# A helical minibinder against a DUF4352 protein

The starting design was an 83-residue helical minibinder, set against a DUF4352 domain-containing protein from Plantactinospora. Every structure and outcome here was computationally predicted, and none was checked by experiment.

Target sequence: MAADSKPLPGSTLPGTKLKFGQEAVITVGVGPGRSLVGLTVTGVERGTAEDLEVVRASVPTVGDRPVGSLYFVKAVLENKDGRHFDSSYSGPLLRGTTESGEDAAALRLAFIEIGLLNCPMGAPPPPEFSTRGGRRDHCQIVFSSPANPVTSVGFQAESGKPDITWE

Starting binder: GRDYPKELKNVAEEMRKAFKDGEKKPSRELLSVNHEASEVYFDIQEELAKGNEKILEKLQEKLEKLVEKLKKLFREQLAAYAQ

A model of the two together, with the target as the first chain:
């Protein structure tokens, strides 16, 4: 039987539906080191063919497959508790859903910085993020086809519960 | 025991420092192993939330192998640059 961990008090409820630009509050970390982070998904941008070539160079395993288009899920994080975030914190994994309702495959990188100016996925947090109210940009790369754009974003706040979503 | 998720974080930080200026480039193999380790790292985080202990044990063993491979490749590449 799987055991689920409940989010900290103050976290946005699973299944909450938001518009792009609205903030959710999420729980980050495990155990006694857990803290609250504001997560605002601001939108989804389609990447260029040049962007895809940068990703393929940075993540060679992507280059071996027919990959349609990149989509960049853009977000802003706010440190609610003043917890310190070292260079290993790459931000939450975000999910994309396409116009047709299908899941877009997410690029799942924990600690690699991708050298895209418009989506520097994996970049370490700046020092000022480690203060209460500190902010940083976050970007998640997801994949779909040009004909089936990503139109909705999800974050799984609690296993077995509906995502918090933005659209 | 060893904390392989933390060790992955640590070696990734060392790699970031070593490659930040662009003069040295990580090899294709190093980048591929790092991506594979990242995938296992996220699998572990997901299974921790579910409490699937048998699956977690297998994932931790897999991460151990990948982290050790990553460290070895990184050390070899640094040694090659020192020549």
């Amino acid at each position: 039987m799987a055991a689920d961990s409940k989010p900290l008090p103050g976290s946005t409820l699973p299944g909450t539906k938001l518009k792009f630009g609205q903030e959710a509050v999420i729980t980050v970390g495990v155990g006694p080191g857990r803290s609250l982070v504001g997560l605002t998904v601001t939108g989804v941008e389609r990447g260029t063919a040049e962007d895809l070539e940068v990703v393929r160079a940075s993540v060679p395993t992507v280059g071996d497959r027919p990959v349609g288009s990149l989509y960049f899920v853009k977000a802003v994080l706010e440190n609610k508790d003043g917890r310190h975030f070292d260079s290993s914190y790459s931000g939450p994994l975000l999910r994309g859903t396409t116009e047709s309702g299908e899941d877009a495959a997410a690029l799942r990188l924990a600690f690699i910085e991708i050298g895209l100016l418009n989506c520097p996925m994996g970049a370490p947090p700046p020092p000022e993020f480690s203060t209460r109210g500190g902010r940083r940009d976050h970007c998640q790369i997801v994949f779909s086809s040009p004909a089936n754009p990503v139109t909705s974003v999800g974050f799984q706040a609690e296993s077995g519960k509906p995502d918090i979503t933005w659209e | 025991g060893r904390d392989y998720p933390k060790e992955l974080k640590n070696v990734a930080e060392e790699m970031r420092k070593a490659f930040k200026d662009g003069e040295k480039k990580p090899s294709r193999e190093l980048l591929s192993v790092n991506h594979e380790a990242s995938e296992v790292y996220f699998d572990i985080q997901e299974e921790l939330a579910k409490g699937n202990e048998k699956i977690l044990e297998k994932l931790q063993e897999k991460l151990e192998k990948l982290v050790e491979k990553l460290k070895k490749l990184f050390r070899e590449q640094l040694a090659a640059y020192a020549q």

The binder's first helix lay against the target's F111 and the loop carrying S87 and S88. Its second helix ran from the target's P60 along a loop stretching from R108 to I112. Each round made substitutions in the incumbent, the best design so far.

## Around the target's F111

Round one paired R28Y with D43E. The binder's R28 had rested on the target's P60, and its D43 had formed a salt bridge with the target's R108. Carrying both, the predicted complex appeared less stable than the incumbent. No reliable pose emerged, so neither substitution could be singled out.

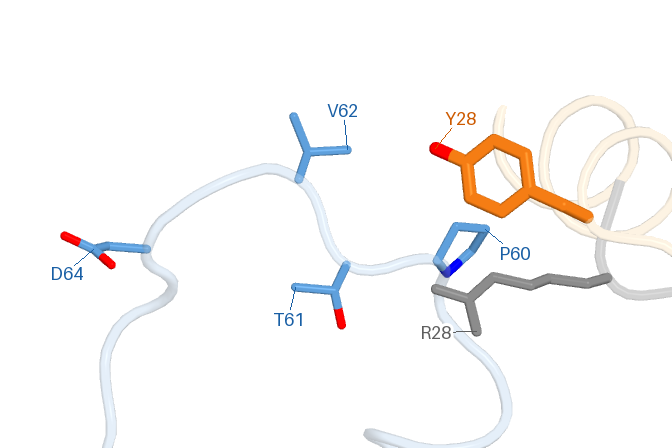
R28Y near the target's P60 and T61, with the old side chain gray, the new one orange and target residues blue. The close-ups each come from a single predicted structure, whose polar contacts are dashed; the text goes by what most predictions agree on, which may be fewer bonds.

Next came A12G, at an alanine lying against the target's F111. The prediction was affinity-enhancing, and G12 was kept. Glycine only grazed the ring, but the binder's R16 gained contact with F111, and its P26 and L31 with I112. Removing the methyl group perhaps let the surfaces settle closer.

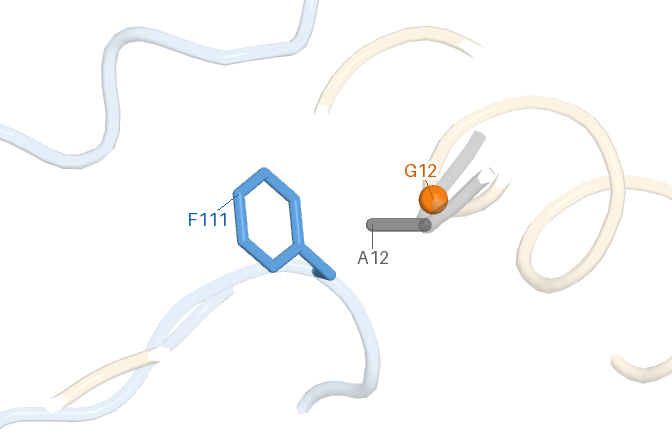
A12G beside the target's F111.

Round three combined E13D and N34Q. The binder's E13 had hydrogen-bonded to the target's S87, while N34 touched I112 and bonded to the backbone of A110. Given this pair, the binder was expected to bind better, and both were carried forward. D13 still reached S87, and Q34 stayed on I112 but gave up the backbone bond. The contacts offered no clear explanation.

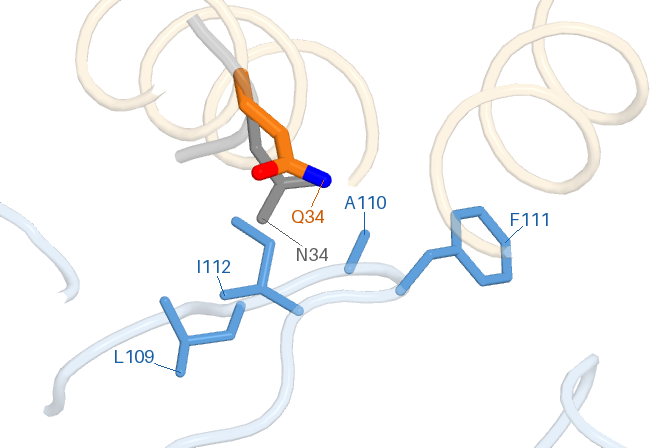
N34Q beside the target's A110 and I112.

K9R replaced a lysine lying across the target's S87, S88 and F111. With arginine, the modelled complex looked less stable. R9 bonded to the backbones of S87 and G122, but the binder's D13 lost its bond to S87 and ended up near the target's E113. That meeting of negative charges may have outweighed the gains.

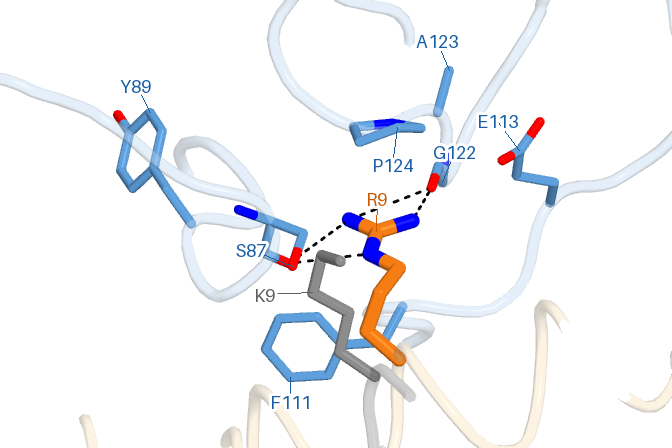
K9R near the target's S87, F111 and G122, with the old binder laid onto the new pose.

Round five brought P5A, R28F, Y41V and D43W. The binder's P5 had brushed the target's F111, R28 had touched P60, Y41 had covered A110 and F111, and D43 had paired with R108. The set was predicted to reduce affinity sharply. There was no dependable pose to inspect, though losing an aromatic contact and a salt bridge together could plausibly have been costly.

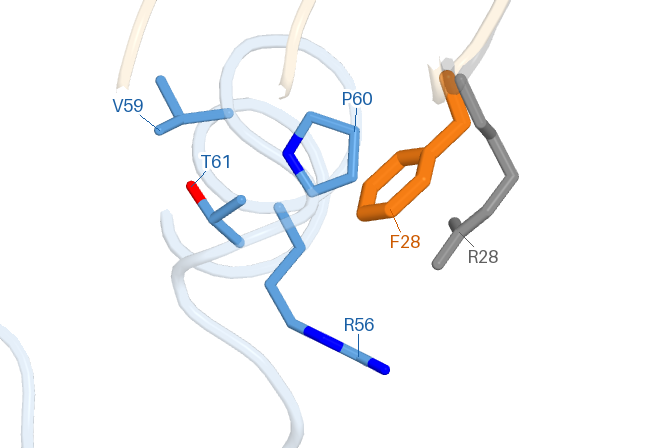
R28F near the target's P60, with the variant laid onto the earlier design's pose.

Then came P5T, L8Y, E39D and Q60L. The binder's L8 had leaned on the target's F111, P5 had skimmed it, E39 had engaged R108, and Q60 had made no lasting contact. This version was expected to bind worse. Y8 added a bond to the A110 backbone and D39 kept the salt bridge, but the binder's S38 lost its packing against L109 and A110. The loop may have sat less snugly.

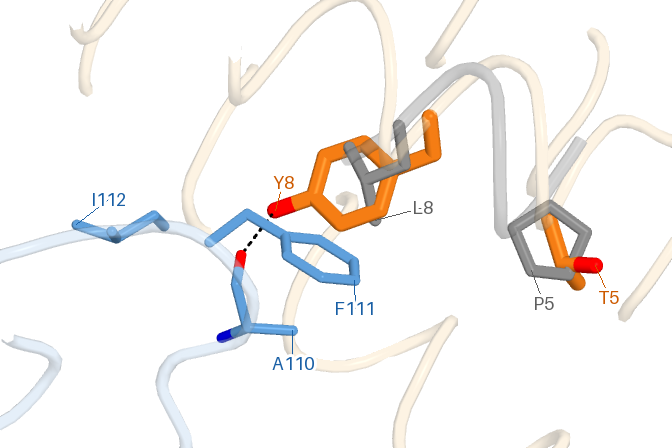
L8Y and P5T near the target's A110 and F111.

## From the target's P60 to its R108 loop

Round seven tried L31I, at a leucine resting on the target's P60. Carrying isoleucine, the predicted complex appeared far less stable. I31 still touched P60, and the only loss was the packing of the binder's E39 against R108. So small a difference hardly explained the result, although branching next to the backbone may have fitted this helix poorly.

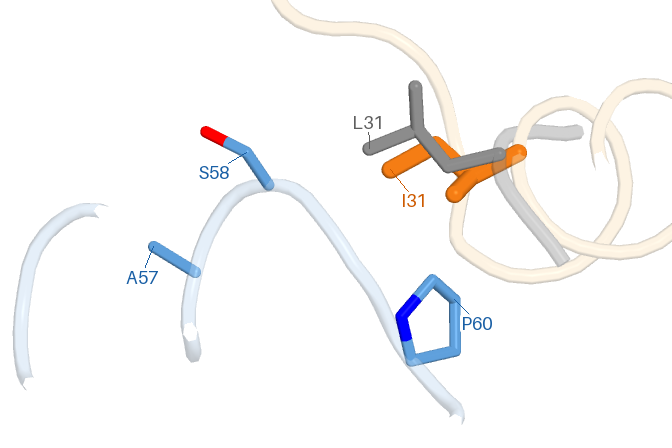
L31I beside the target's S58 and P60.

Round eight joined S38D to D43E. The binder's S38 had nestled against the target's L109 and A110, bonding to the latter's backbone, and D43 had paired with R108. The computed verdict was strongly affinity-reducing. D38 added a bond to the F111 backbone, but E43 scarcely reached R108, and the binder's E39 lost hold of it too. Releasing that arginine was a plausible cause.

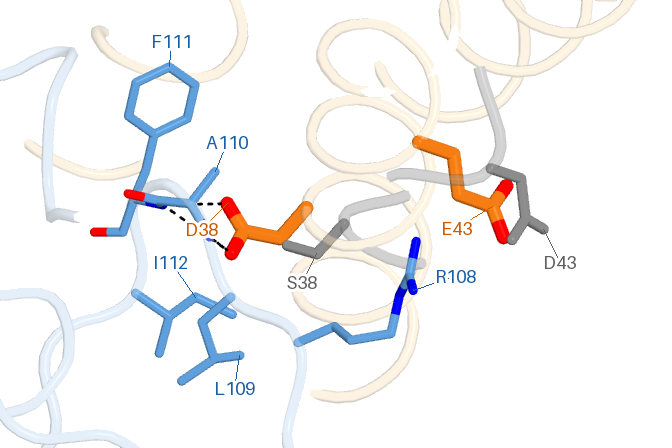
S38D and D43E along the target's loop from R108 to I112.

S38D was then tried with D13E, changing the same serine and the aspartate bonded to the target's S87. With these, the binder was predicted to bind worse. D38 again bonded to the A110 and F111 backbones, while E13 hardly met S87. That lost bond may have mattered, but the two effects could not be separated.

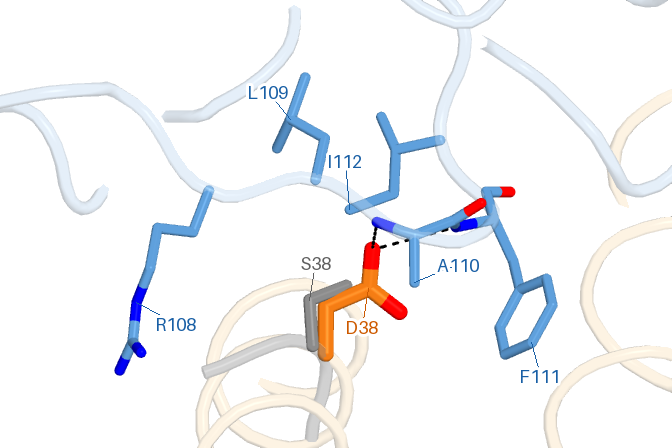
S38D beside the target's A110 and F111.

Round ten made L8A, R16M, R28Q and E39R, at residues that had touched the target's F111, P124, P60 and R108 respectively. The modelled complex appeared much less stable. The binder adopted a different pose, with A8 still on F111, M16 on I112 and L117, R39 on P60, and Q28 without a steady partner. Turning an acid beside R108 into a positive residue may have encouraged the move.

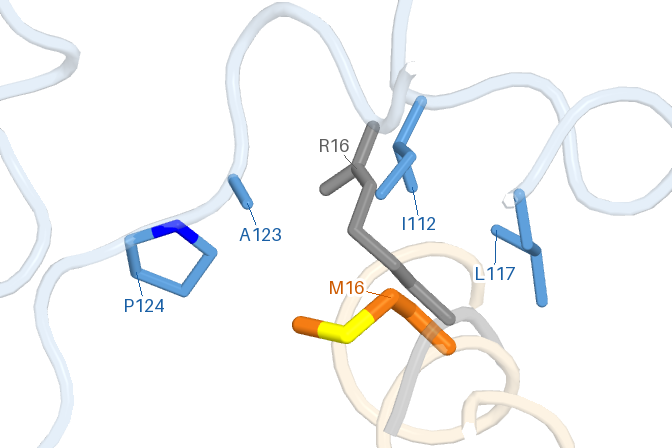
R16M near the target's I112, L117 and P124, with the old binder laid onto the new pose.

G12Q and H35V followed. The binder's G12 had grazed the target's F111, while H35 had touched V59 and bonded to T61 and the R108 backbone. The pair was predicted to lower affinity greatly. Q12 pressed on F111, and V35 met V59 and L109, but valine could not replace histidine's hydrogen bonds. The binder's E39 also let go of R108. Both crowding and lost polar contacts could have contributed.

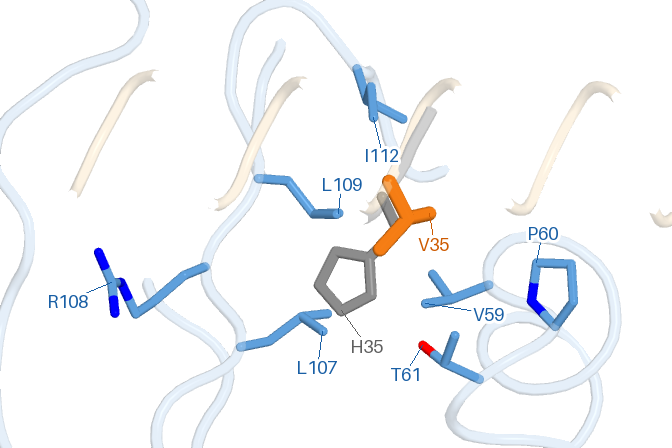
H35V among the target's V59, T61, R108 and L109.

Round twelve tested Q34N alone, restoring the original residue where glutamine had lain against the target's I112. Given asparagine, the binder was expected to bind worse. N34 regained its bond to the A110 backbone, but packing was lost between the binder's K9 and F111, and between its S38 and A110. This suggested that glutamine had contributed in round three, perhaps by seating its neighbours better.

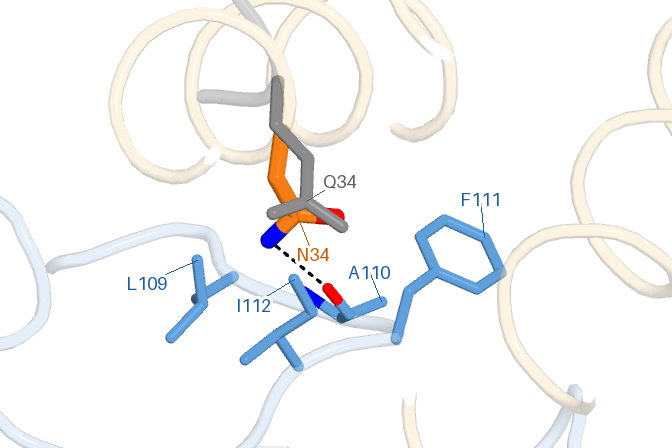
Q34N beside the target's A110 and I112.

E46R changed a glutamate that had formed a salt bridge with the target's R108. Carrying it, the computed complex looked far less stable. R46 placed a positive charge beside R108, and the binder's E39 lost its backbone bond to that residue. Attraction had most likely given way to repulsion.

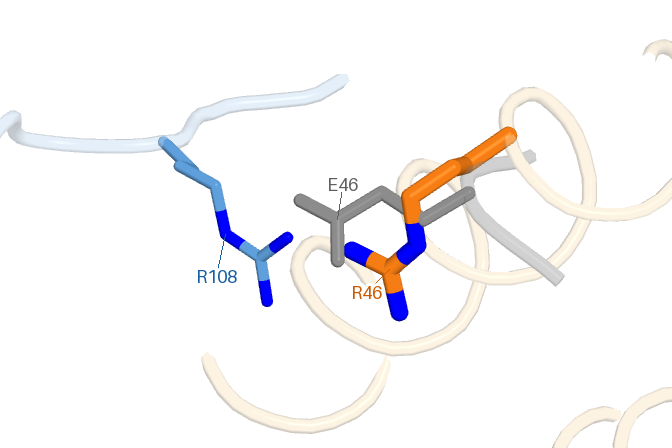
E46R beside the target's R108.

## Along the target's L109, A110 and F111

Round fourteen combined S32I, E36P, S38D and Y41W. The binder's S32 had only brushed the target's P60 and T61, and E36 had had no regular partner. S38 had bonded to the A110 backbone, and Y41 had covered A110 and F111. The prediction was affinity-enhancing, and all four entered the incumbent.

I32 now packed against P60 and T61, W41 covered A110 and F111, and P36 stayed clear of the target. D38 bonded to the backbone of A110, F111 and I112, as a carboxylate can when backbone NH groups face it. Since S38D had already appeared in two losing variants, any benefit from it probably depended on its companions.

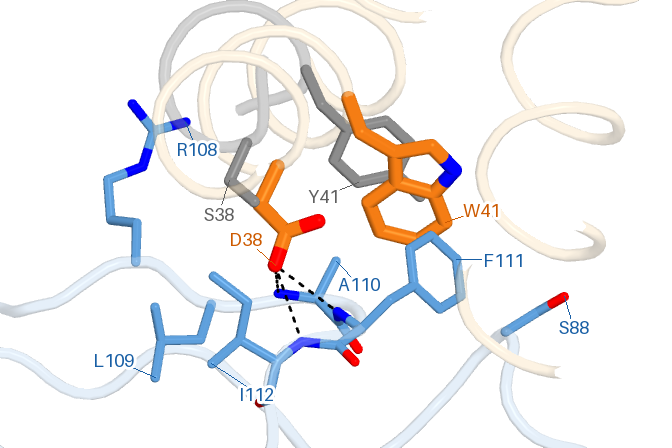
S38D and Y41W near the target's A110, F111 and I112.

F42I changed a phenylalanine lying among the target's L93, R108, L109 and A110. With isoleucine, the binder was predicted to bind better, and I42 was kept. It touched the same residues, while the binder's H35 gained a bond to the R108 backbone. A more compact hydrophobic side chain perhaps fitted this patch more comfortably.

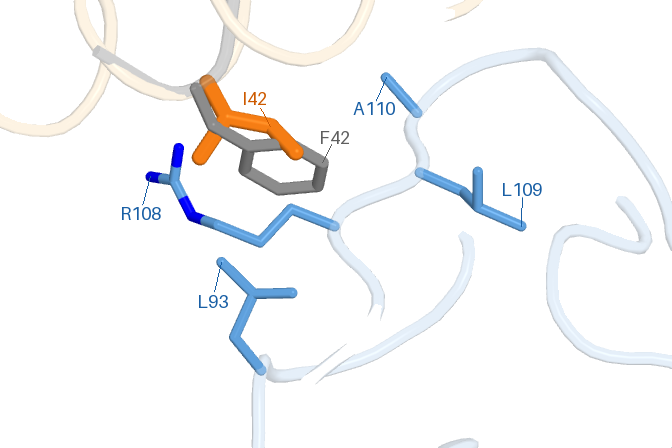
F42I beside the target's L93, R108, L109 and A110.

Round sixteen made G12V, D38W, W41F and A49F. The binder's G12 had skimmed the target's F111, D38 had gripped the loop backbone, W41 had covered S88, A110 and F111, and A49 had brushed S5 and V30. The predicted complex appeared far less stable. No convincing pose was found. Tryptophan could not have accepted aspartate's hydrogen bonds, and the added bulk may have obstructed docking.

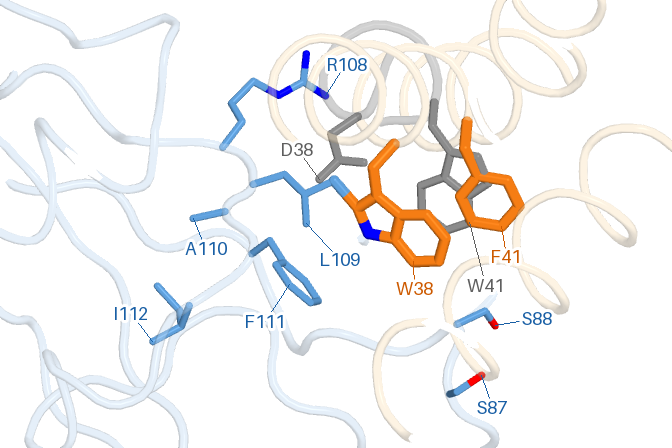
D38W and W41F near the target's S88, A110 and F111.

Round seventeen brought K9G, R28K, D38E and I42F. The binder's K9 had paired with the target's D86 and touched F111, R28 had rested on P60, D38 had held the loop backbone, and I42 had reached L93. The set was predicted to be strongly affinity-reducing. E38 kept the backbone bonds and K28 stayed on P60, but G9 lost the salt bridge and F42 missed L93. The binder's I32 also left P60 and T61. These losses apparently outweighed a regained salt bridge between its E39 and R108.

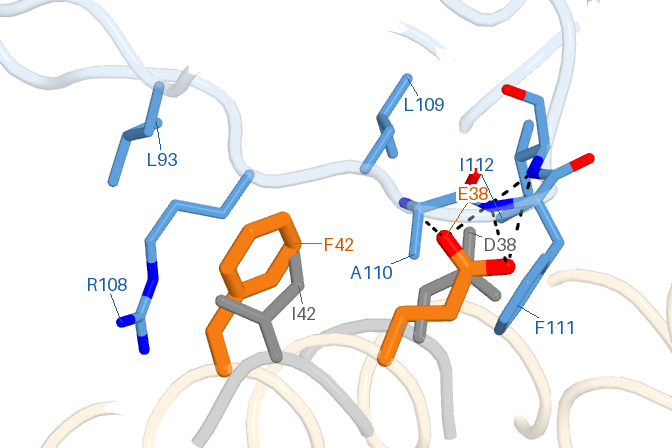
D38E and I42F near the target's L93 and its loop from R108 to I112.

## The whole interface

The best design came from round fifteen and carried A12G, E13D, S32I, N34Q, E36P, S38D, Y41W and F42I. It was predicted to bind far better than the start, with a confidently modelled interface.

Final binder: GRDYPKELKNVGDEMRKAFKDGEKKPSRELLIVQHPADEVWIDIQEELAKGNEKILEKLQEKLEKLVEKLKKLFREQLAAYAQ

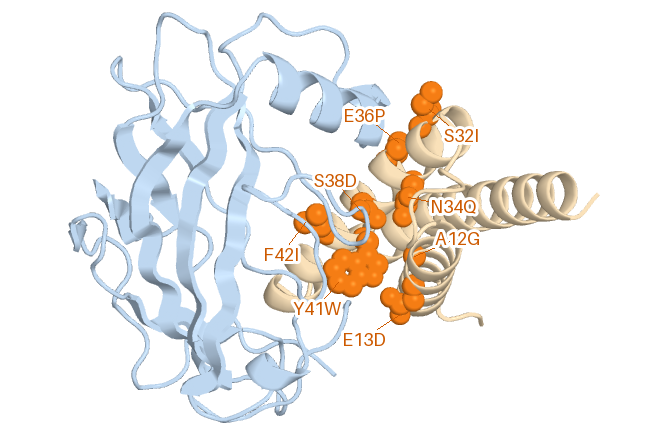
The final complex, with the target pale blue, the binder pale orange and side chains that differ from the start as orange spheres.

What did this target want? The predictions favored a binder that embraced its loop from R108 to I112. The target's F111 was surrounded by the binder's L8, K9 and W41, with glycine preferred to alanine at 12. Glutamine at 34 lay against I112, and compact, hydrophobic isoleucine at 42 met L93 and L109. Aspartate at 38 bonded to the loop backbone, though it was favored only together with I32, P36 and W41.

Around that core, the predictions favored acids at binder positions 43 and 46 facing the target's R108, lysine at 9 near D86, and aspartate at 13 reaching S87. The target's P60 and T61 were met by the binder's hydrophobic L31 and I32 and its hydrogen-bonding H35.

The clearest things to avoid were a positive charge at 46 and isoleucine at 31, followed by arginine at 9 and asparagine at 34. Larger residues at 12 and tryptophan at 38 were also suspect, but were tried only in combinations. Extra hydrogen bonds alone did not ensure better predicted binding.